The target was the NUMOD4 domain-containing protein: MIEEWKDIKGYEGLYQVSNLGRVKSKYRKSERILKPVKAIDIANGEWNEYRSIRECARQLSLNHGNISNCLQGRCKQVGGYVFKYAN

The starting antibody Fv, numbered sequentially along each chain: VH: EVQLVESGGGLVKPGGSLRLSCAASGFTVSDNAMHWVRQAPGKGLEWVSSIYPILNAIYYADSVKGRFTISRDNSGNSLFLQMNSLRVEDTAVYYCARSYTGGGSPNSARDFENWGQGTLVTVSS VL: QSVLTQTPSASGTPGQRVTISCSGSRSNIGRSRVYWFQQFPGAAPQLLIYRNDKRLSGVPARFSGSKSDTSASLAISGLRSEDEAHYYCAARDRNTLLYVFGGGTKVTVL

This is the structural model for those sequences.
Amino acid sequence: MIEEWKDIKGYEGLYQVSNLGRVKSKYRKSERILKPVKAIDIANGEWNEYRSIRECARQLSLNHGNISNCLQGRCKQVGGYVFKYAN
Amino acid sequence: EVQLVESGGGLVKPGGSLRLSCAASGFTVSDNAMHWVRQAPGKGLEWVSSIYPILNAIYYADSVKGRFTISRDNSGNSLFLQMNSLRVEDTAVYYCARSYTGGGSPNSARDFENWGQGTLVTVSS
Amino acid sequence: QSVLTQTPSASGTPGQRVTISCSGSRSNIGRSRVYWFQQFPGAAPQLLIYRNDKRLSGVPARFSGSKSDTSASLAISGLRSEDEAHYYCAARDRNTLLYVFGGGTKVTVL
């Protein structure tokens, strides 16, 4: 099935929903698909999964922008964790 | 059975160098967090350095940073500590220690689970 | 350099309960796991408690660990002469990623 995006009525240009149940935000002039994130402790390899970068940042007391940079390969670790998208 | 055996300690003058070795068996050094912890005579434990399996990340205590280098040799399954510019306050028994990683499962790790018997480093004029 | 603050000494008679304190900060004990080590004279340290309150296999049930906010405790119930040793706490600092040990507590059995 090919993922297709449609505007949410009343929020055209701000939010879209896909036929696979995902929501995309355009509110801040960038598209953000909320994806689960896996944080892996570099000292021991223990991992946890979080619903989003922002939830991961909140739970670990880290900056969400730094986590995003790490996921994009711009840094190797943040706070002693490496990060991957869980899917 | 996990075993850690340190060697390379001895007497050295201030400004000198020593290389400590830790021979490991019963596990693979590169798959585990490995540590050096020291204890000056009559004093408490002081963490010195760690090398982690992920990213080969390396950390040093501020008191040794720039002077000590932790490394490992996977073919010989050994951990090393190169100690340069030694000072009298570096006099201690140096322990090699291993953290059990538990294969990455949540809540499975046990840091500093295994220790060697230590090797004495004496820095004296 | 940060050092966890431990009670310097503690003593009791056989059968008593002895409690050892370990004080740190929000960045170490507050955000990471506490480990406890037992060290007999002339011997290497041995891991006793991991993950704040979990006993390593073979550690007697009379040893218990706990953590609250930025402090941790090790309790020895039913004190025995073989418990006479030095005890150290440790934690990882989440800001610096360095490990920090406590100064140690000598437990004496009277």

All structures and binding effects here, however plausible, were predicted rather than measured.

## Variant 1: light 94

The swap light R94Y, in CDR-L3, left predicted binding essentially unchanged. The arginine had formed a salt bridge with target D41 and had both hydrogen-bonded to and rested against target Y81. Tyrosine instead bonded to the backbone of target L60, while heavy G104 gained a main-chain hydrogen bond with target W47. Gains and losses may have cancelled. The starting design remained the template, the best design so far.

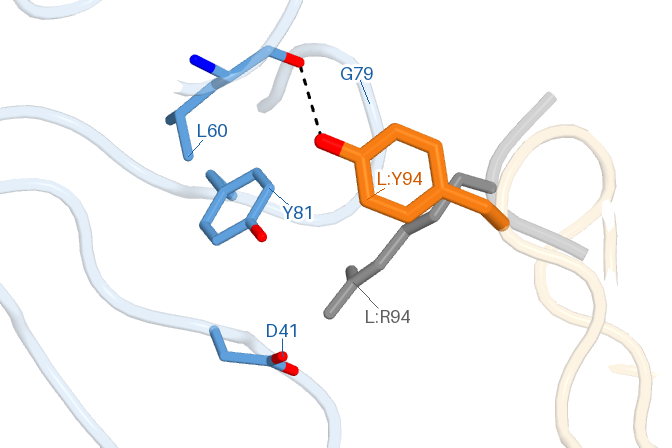
Light R94Y, with the old side chain gray, the new one orange, and target D41, L60, G79 and Y81 blue. These views use one predicted model apiece and draw its polar contacts as dashes; some don't hold up in repeat predictions, and the text doesn't count them.

## Variant 2: heavy 52

Heavy Y52I, in CDR-H2, was predicted to destabilize the complex and was dropped. Tyrosine had covered target I42 and A43, whereas isoleucine reached only A43. Light R92 picked up target A43, but heavy I54 lost target V82. The broad ring probably fitted this nonpolar patch in a way that a shorter, branched side chain could not.

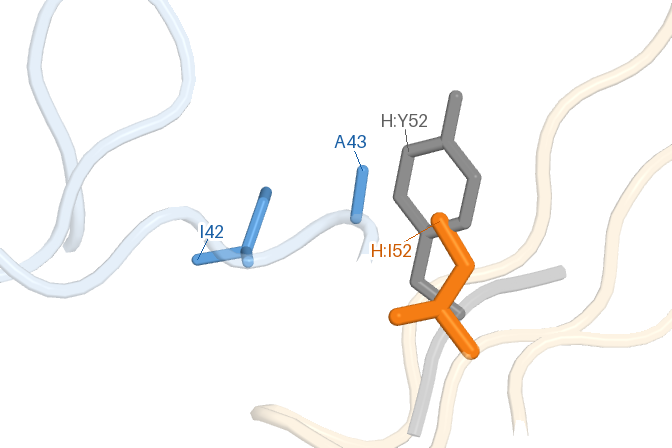
Heavy Y52I beside target I42 and A43.

## Variant 3: heavy 109

With heavy A109S, in CDR-H3, the antibody became a better predicted binder. Serine kept alanine's packing against target N44 and E46 and its backbone hydrogen bond to E46, then added side-chain hydrogen bonds to both. Heavy G104 also gained a main-chain bond with target W47. A small hydroxyl group apparently suited these polar neighbours without crowding them. This variant became the template.

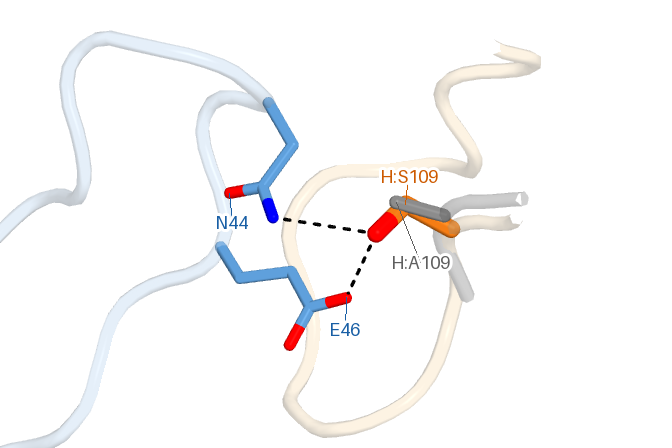
Heavy A109S with target N44 and E46.

## Variant 4: CDR-H3 and CDR-L3

Together, heavy T101F, N107Y and D111A and light R92Y were predicted to stabilize the complex, and all entered the template.

Heavy T101 had only grazed target N44, but phenylalanine lay across target A43, N44 and G45. Heavy N107 had bonded through its backbone to target E46; tyrosine packed against that residue and hydrogen-bonded to target N48 and the backbone of target W47. Light 92 traded a salt bridge with target D41 for packing against target A43. Heavy 111 made no lasting contact in either form.

Elsewhere, heavy G102 gained a main-chain bond with target N44, while heavy I54 lost one with target I42. Heavy P53 left target A43, and heavy L55 left target Q77. Broader aromatic coverage plausibly outweighed these losses, though no single swap could be credited.

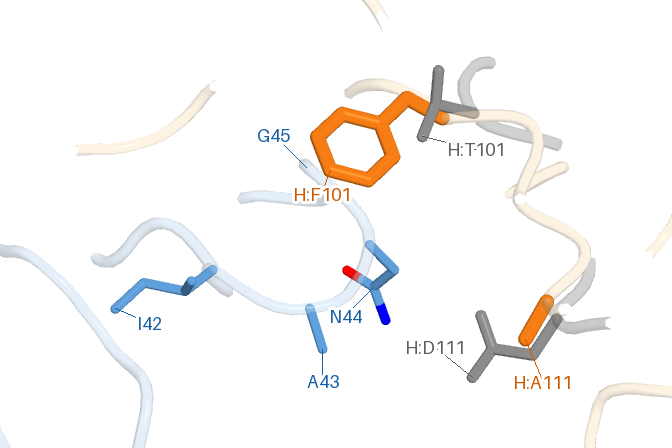
Heavy T101F and D111A, with target I42 through G45.

## Variant 5: the heavy-chain loops

Combining heavy A33E, Y52W, G102N and G104I gave a far poorer predicted binder, and the template stood. No reliable binding geometry emerged, so the new contacts were unknown. In the template, heavy A33 had skimmed target A43, heavy Y52 had covered target I42 and A43, and heavy G102 and G104 had lain by target N44 and W47, respectively. Every swap added bulk, so crowding was one possible cause.

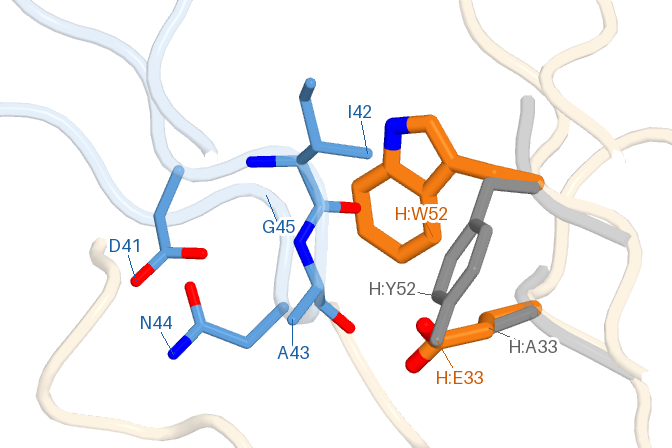
Heavy Y52W and A33E laid onto the template's pose, with target D41 through G45.

## Variant 6: heavy 54 and 104, light 94

Heavy I54F and G104W with light R94A were predicted to destabilize the complex severely and were discarded. The variant could not be placed with confidence, leaving only the old contacts as clues. Rings might have fitted badly where heavy I54 met target I42 and V82, or where heavy G104 brushed target W47. Alanine also lacked the charge that light R94 had offered target D41.

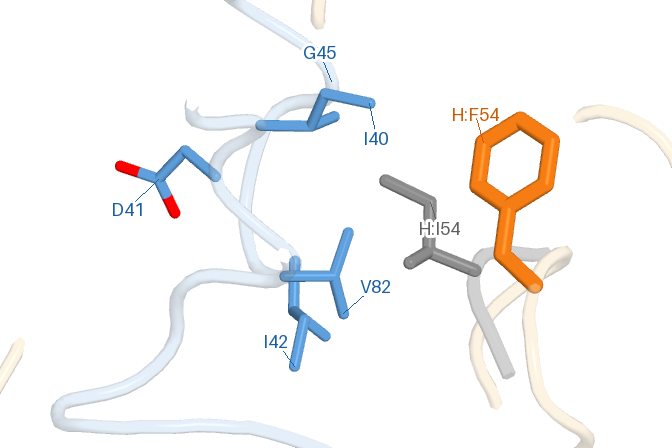
Heavy I54F superimposed on the template's pose, with target I42, G45 and V82.

## Variant 7: heavy 54, 102 and 108, light 92

The variant carrying heavy I54V, G102Q and S108L and light Y92S was a much poorer predicted binder and was set aside. Its position on the target was uncertain. Shorter side chains may have weakened the packing of heavy 54 against target I42 and V82, and of light 92 against target A43. The other swaps added bulk near target N44 and E46 and could equally have contributed.

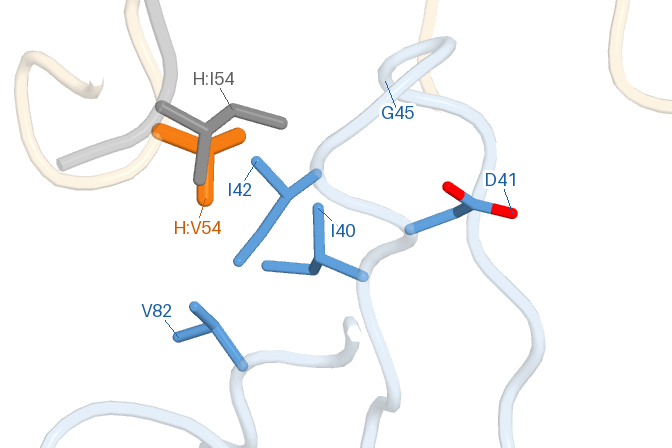
Heavy I54V among target I40, D41, I42, G45 and V82.

## Variant 8: heavy 54, light 92 and 94

When heavy I54L was joined by light Y92N and R94N, the complex was predicted to be greatly destabilized, so the template stayed. There was no trustworthy pose to inspect. The asparagines removed the ring beside target A43 and the positive charge beside target D41, while leucine altered the branching next to target I42 and V82. Any of these might have mattered.

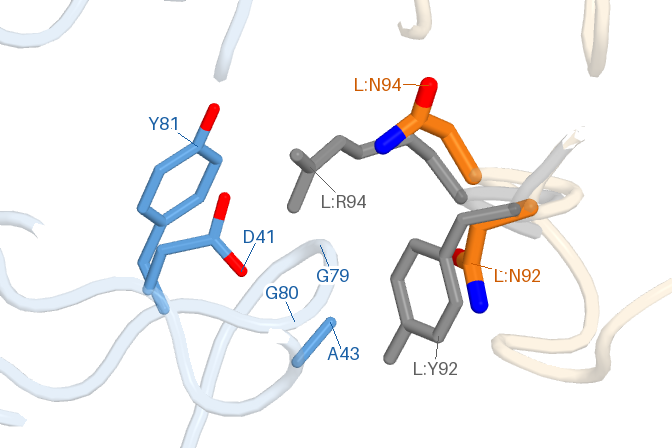
Light R94N and Y92N laid onto the template's pose, with target D41, A43, G79 and Y81.

## Variant 9: CDR-H2 and CDR-H3

Heavy Y52H, L55G, F101R and G103Y produced a far poorer predicted binder, with no dependable pose, and were not kept. They replaced the rings covering target I42 through G45, removed a leucine that had touched target K76 and V82, and enlarged a glycine near target G45 through W47. Lost nonpolar packing was a reasonable suspect, but the effects could not be separated.

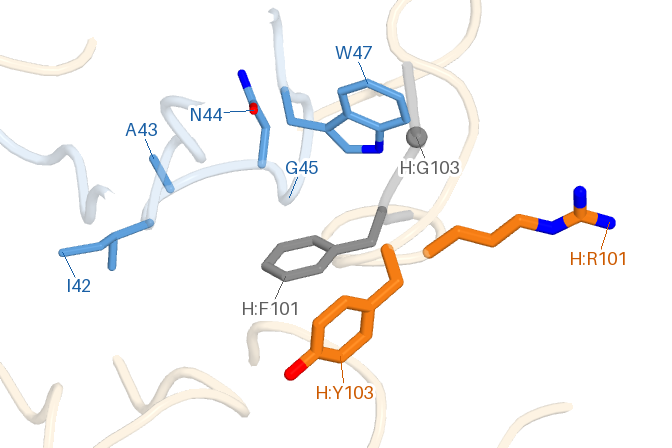
Heavy F101R and G103Y overlaid on the template's pose, with target I42 through G45 and W47.

## Variant 10: heavy 102 and CDR-L3

Swapping in heavy G102R and light Y92F, R94T and L97W was predicted to destabilize the complex sharply. The template was retained, and the new contacts remained unresolved. Threonine could not reproduce the salt bridge from light R94 to target D41. Larger residues may also have been awkward where heavy G102 had bonded to target N44 and light L97 had touched target Q77 and G79.

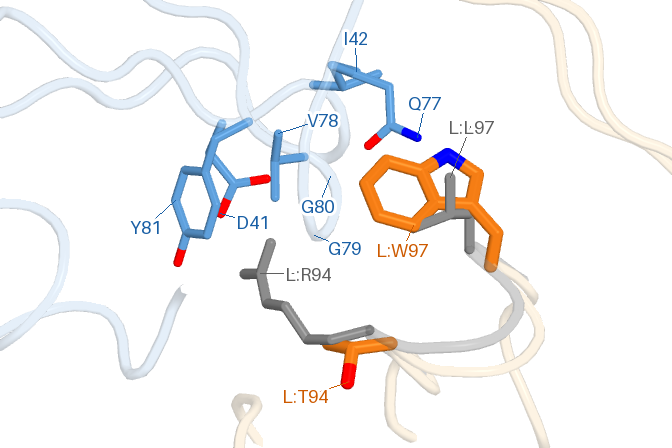
Light R94T and L97W laid onto the template's pose, with target D41, I42 and Q77 through Y81.

## Variant 11: heavy 108

Heavy S108H made neither a better nor a poorer predicted binder and was not adopted. Like serine, histidine only grazed target E46, suggesting that this CDR-H3 side chain contributed little. Neighbouring heavy Y107 lost its hydrogen bond to target N48 without evident cost.

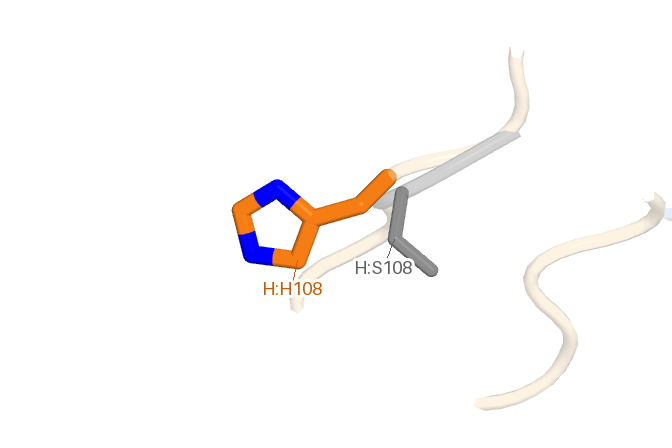
Heavy S108H, with no target residue near enough to draw.

## Variant 12: heavy 57, 102 and 103

Heavy A57F, G102S and G103Y were jointly predicted to stabilize the complex, giving a new template. In CDR-H2, heavy A57 had scarcely reached target I42, whereas phenylalanine packed against target I42, K76, Q77 and V82. Lysine and glutamine have polar tips, but their carbon stems can support a ring.

Heavy S102 gave up glycine's main-chain bond with target N44 and only skimmed target N44 and E46. Heavy 103 went from faint contact to none that persisted. Heavy I54 gained packing against target G45, and heavy S109 bonded to the backbone of target N44, while heavy L55 lost target K76 and heavy Y107 lost its bond to target N48. The contacts pointed toward heavy F57, although that swap was never tested alone.

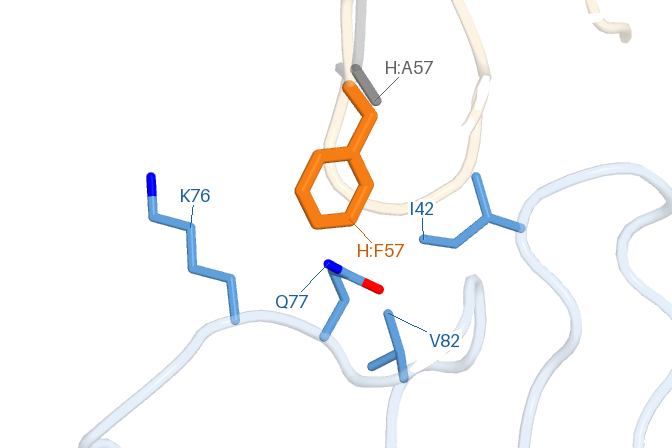
Heavy A57F with target I42, K76, Q77 and V82.

## Variant 13: light 26

Light R26S, in CDR-L1, had no appreciable effect on the predicted stability of the complex. Neither residue held a steady contact with the target, which probably explained the result. The template kept its arginine.

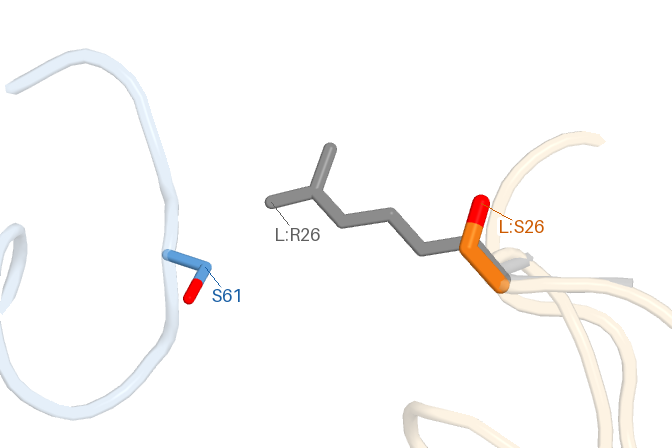
Light R26S, with target S61.

## Variant 14: heavy 52

On its own, heavy Y52K yielded a far poorer predicted binder and was rejected. Lysine formed a salt bridge with target D41 and still touched target A43, but it lost target I42, and the antibody sat differently. As with isoleucine here, removing the ring from target I42 appeared costly, and a new charge pair did not compensate.

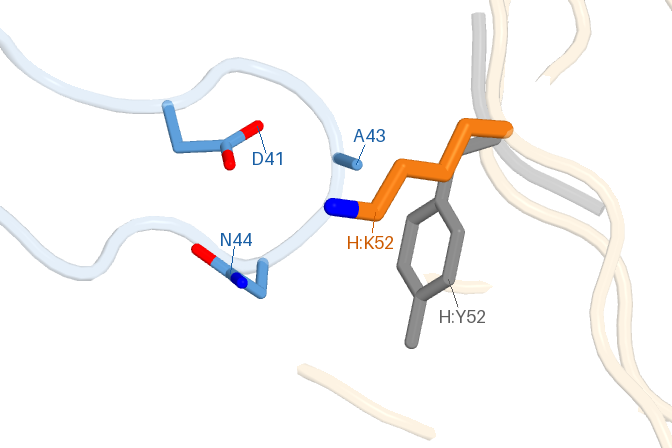
Heavy Y52K, with the template laid onto the new pose beside target D41, A43 and N44.

## Variant 15: heavy 57, 101 and 107, light 97

Heavy F57G, F101S and Y107N with light L97N were predicted to destabilize the complex greatly, and none was kept. Heavy G57 lost the ring's contacts, while heavy S101 and N107 merely brushed target N44 and E46, respectively. Light 97 exchanged packing against target Q77 for a hydrogen bond to the backbone of target G80.

Heavy L55 regained target K76, and heavy Y103 reached target G45, but heavy I54 lost that glycine and heavy S109 lost its bond to the backbone of target N44. Stripping away so much aromatic surface was the likeliest cause of the decline.

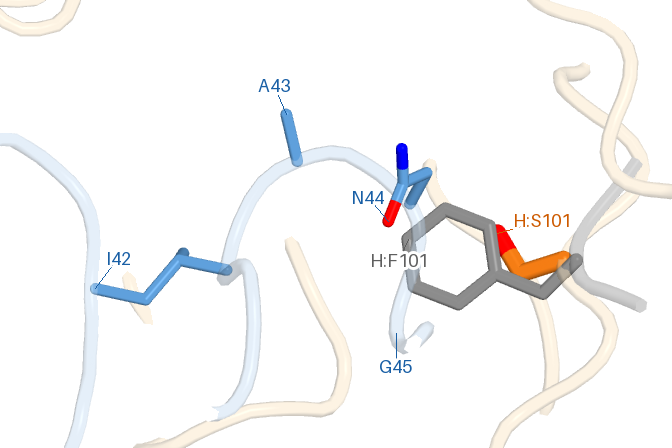
Heavy F101S alongside target I42 through G45.

## Variant 16: heavy 54

The single swap heavy I54S made a much poorer predicted binder, leaving the template unchanged. Isoleucine had nestled against target I42, G45 and V82, whereas serine held no lasting contact. Heavy S102 gained a main-chain bond with target N44, but this apparently could not replace the hydrophobic packing.

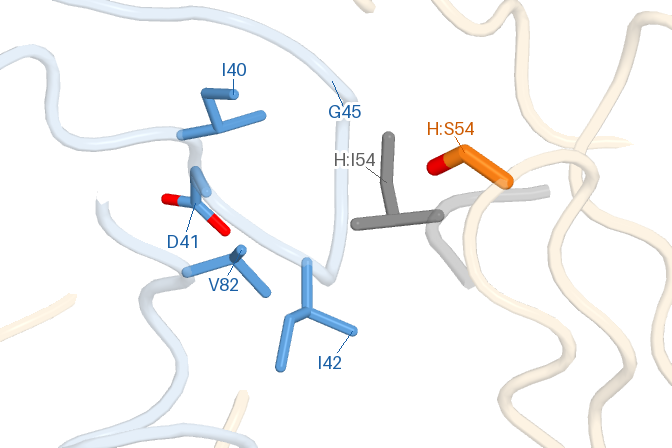
Heavy I54S with target I40, D41, I42, G45 and V82.

## The resulting design

Variant 12 was the best overall and a far better predicted binder than the start. It carried heavy A57F, T101F, G102S, G103Y, N107Y, A109S and D111A, plus light R92Y.

Its sequence: VH: EVQLVESGGGLVKPGGSLRLSCAASGFTVSDNAMHWVRQAPGKGLEWVSSIYPILNFIYYADSVKGRFTISRDNSGNSLFLQMNSLRVEDTAVYYCARSYFSYGSPYSSRAFENWGQGTLVTVSS VL: QSVLTQTPSASGTPGQRVTISCSGSRSNIGRSRVYWFQQFPGAAPQLLIYRNDKRLSGVPARFSGSKSDTSASLAISGLRSEDEAHYYCAAYDRNTLLYVFGGGTKVTVL

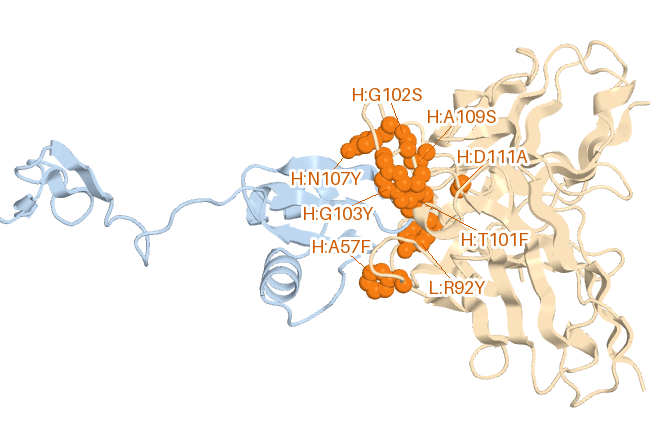
The final complex, with the target pale blue, the binder pale orange and side chains that differ from the start as orange spheres.

## What the predictions favored

The predictions favored broad nonpolar coverage around target I42, A43 and V82: tyrosine at heavy 52, isoleucine at heavy 54 and phenylalanine at heavy 57. Rings at heavy 101, heavy 107 and light 92 extended the coverage along target A43 through W47. Single swaps supported heavy 52 and 54, whereas the other rings were judged only in combinations.

Polar contacts completed the interface. Heavy 109 favored a small hydrogen-bonding serine beside target N44 and E46, and light R33 and R51 paired with target E46. Light R94 paired with target D41, though tyrosine served about equally there in the starting design.

The predictions argued against shrinking the main packing residues or making them polar, even in exchange for a salt bridge. Bulk at heavy 104 also warranted caution, although it was only tried alongside other swaps.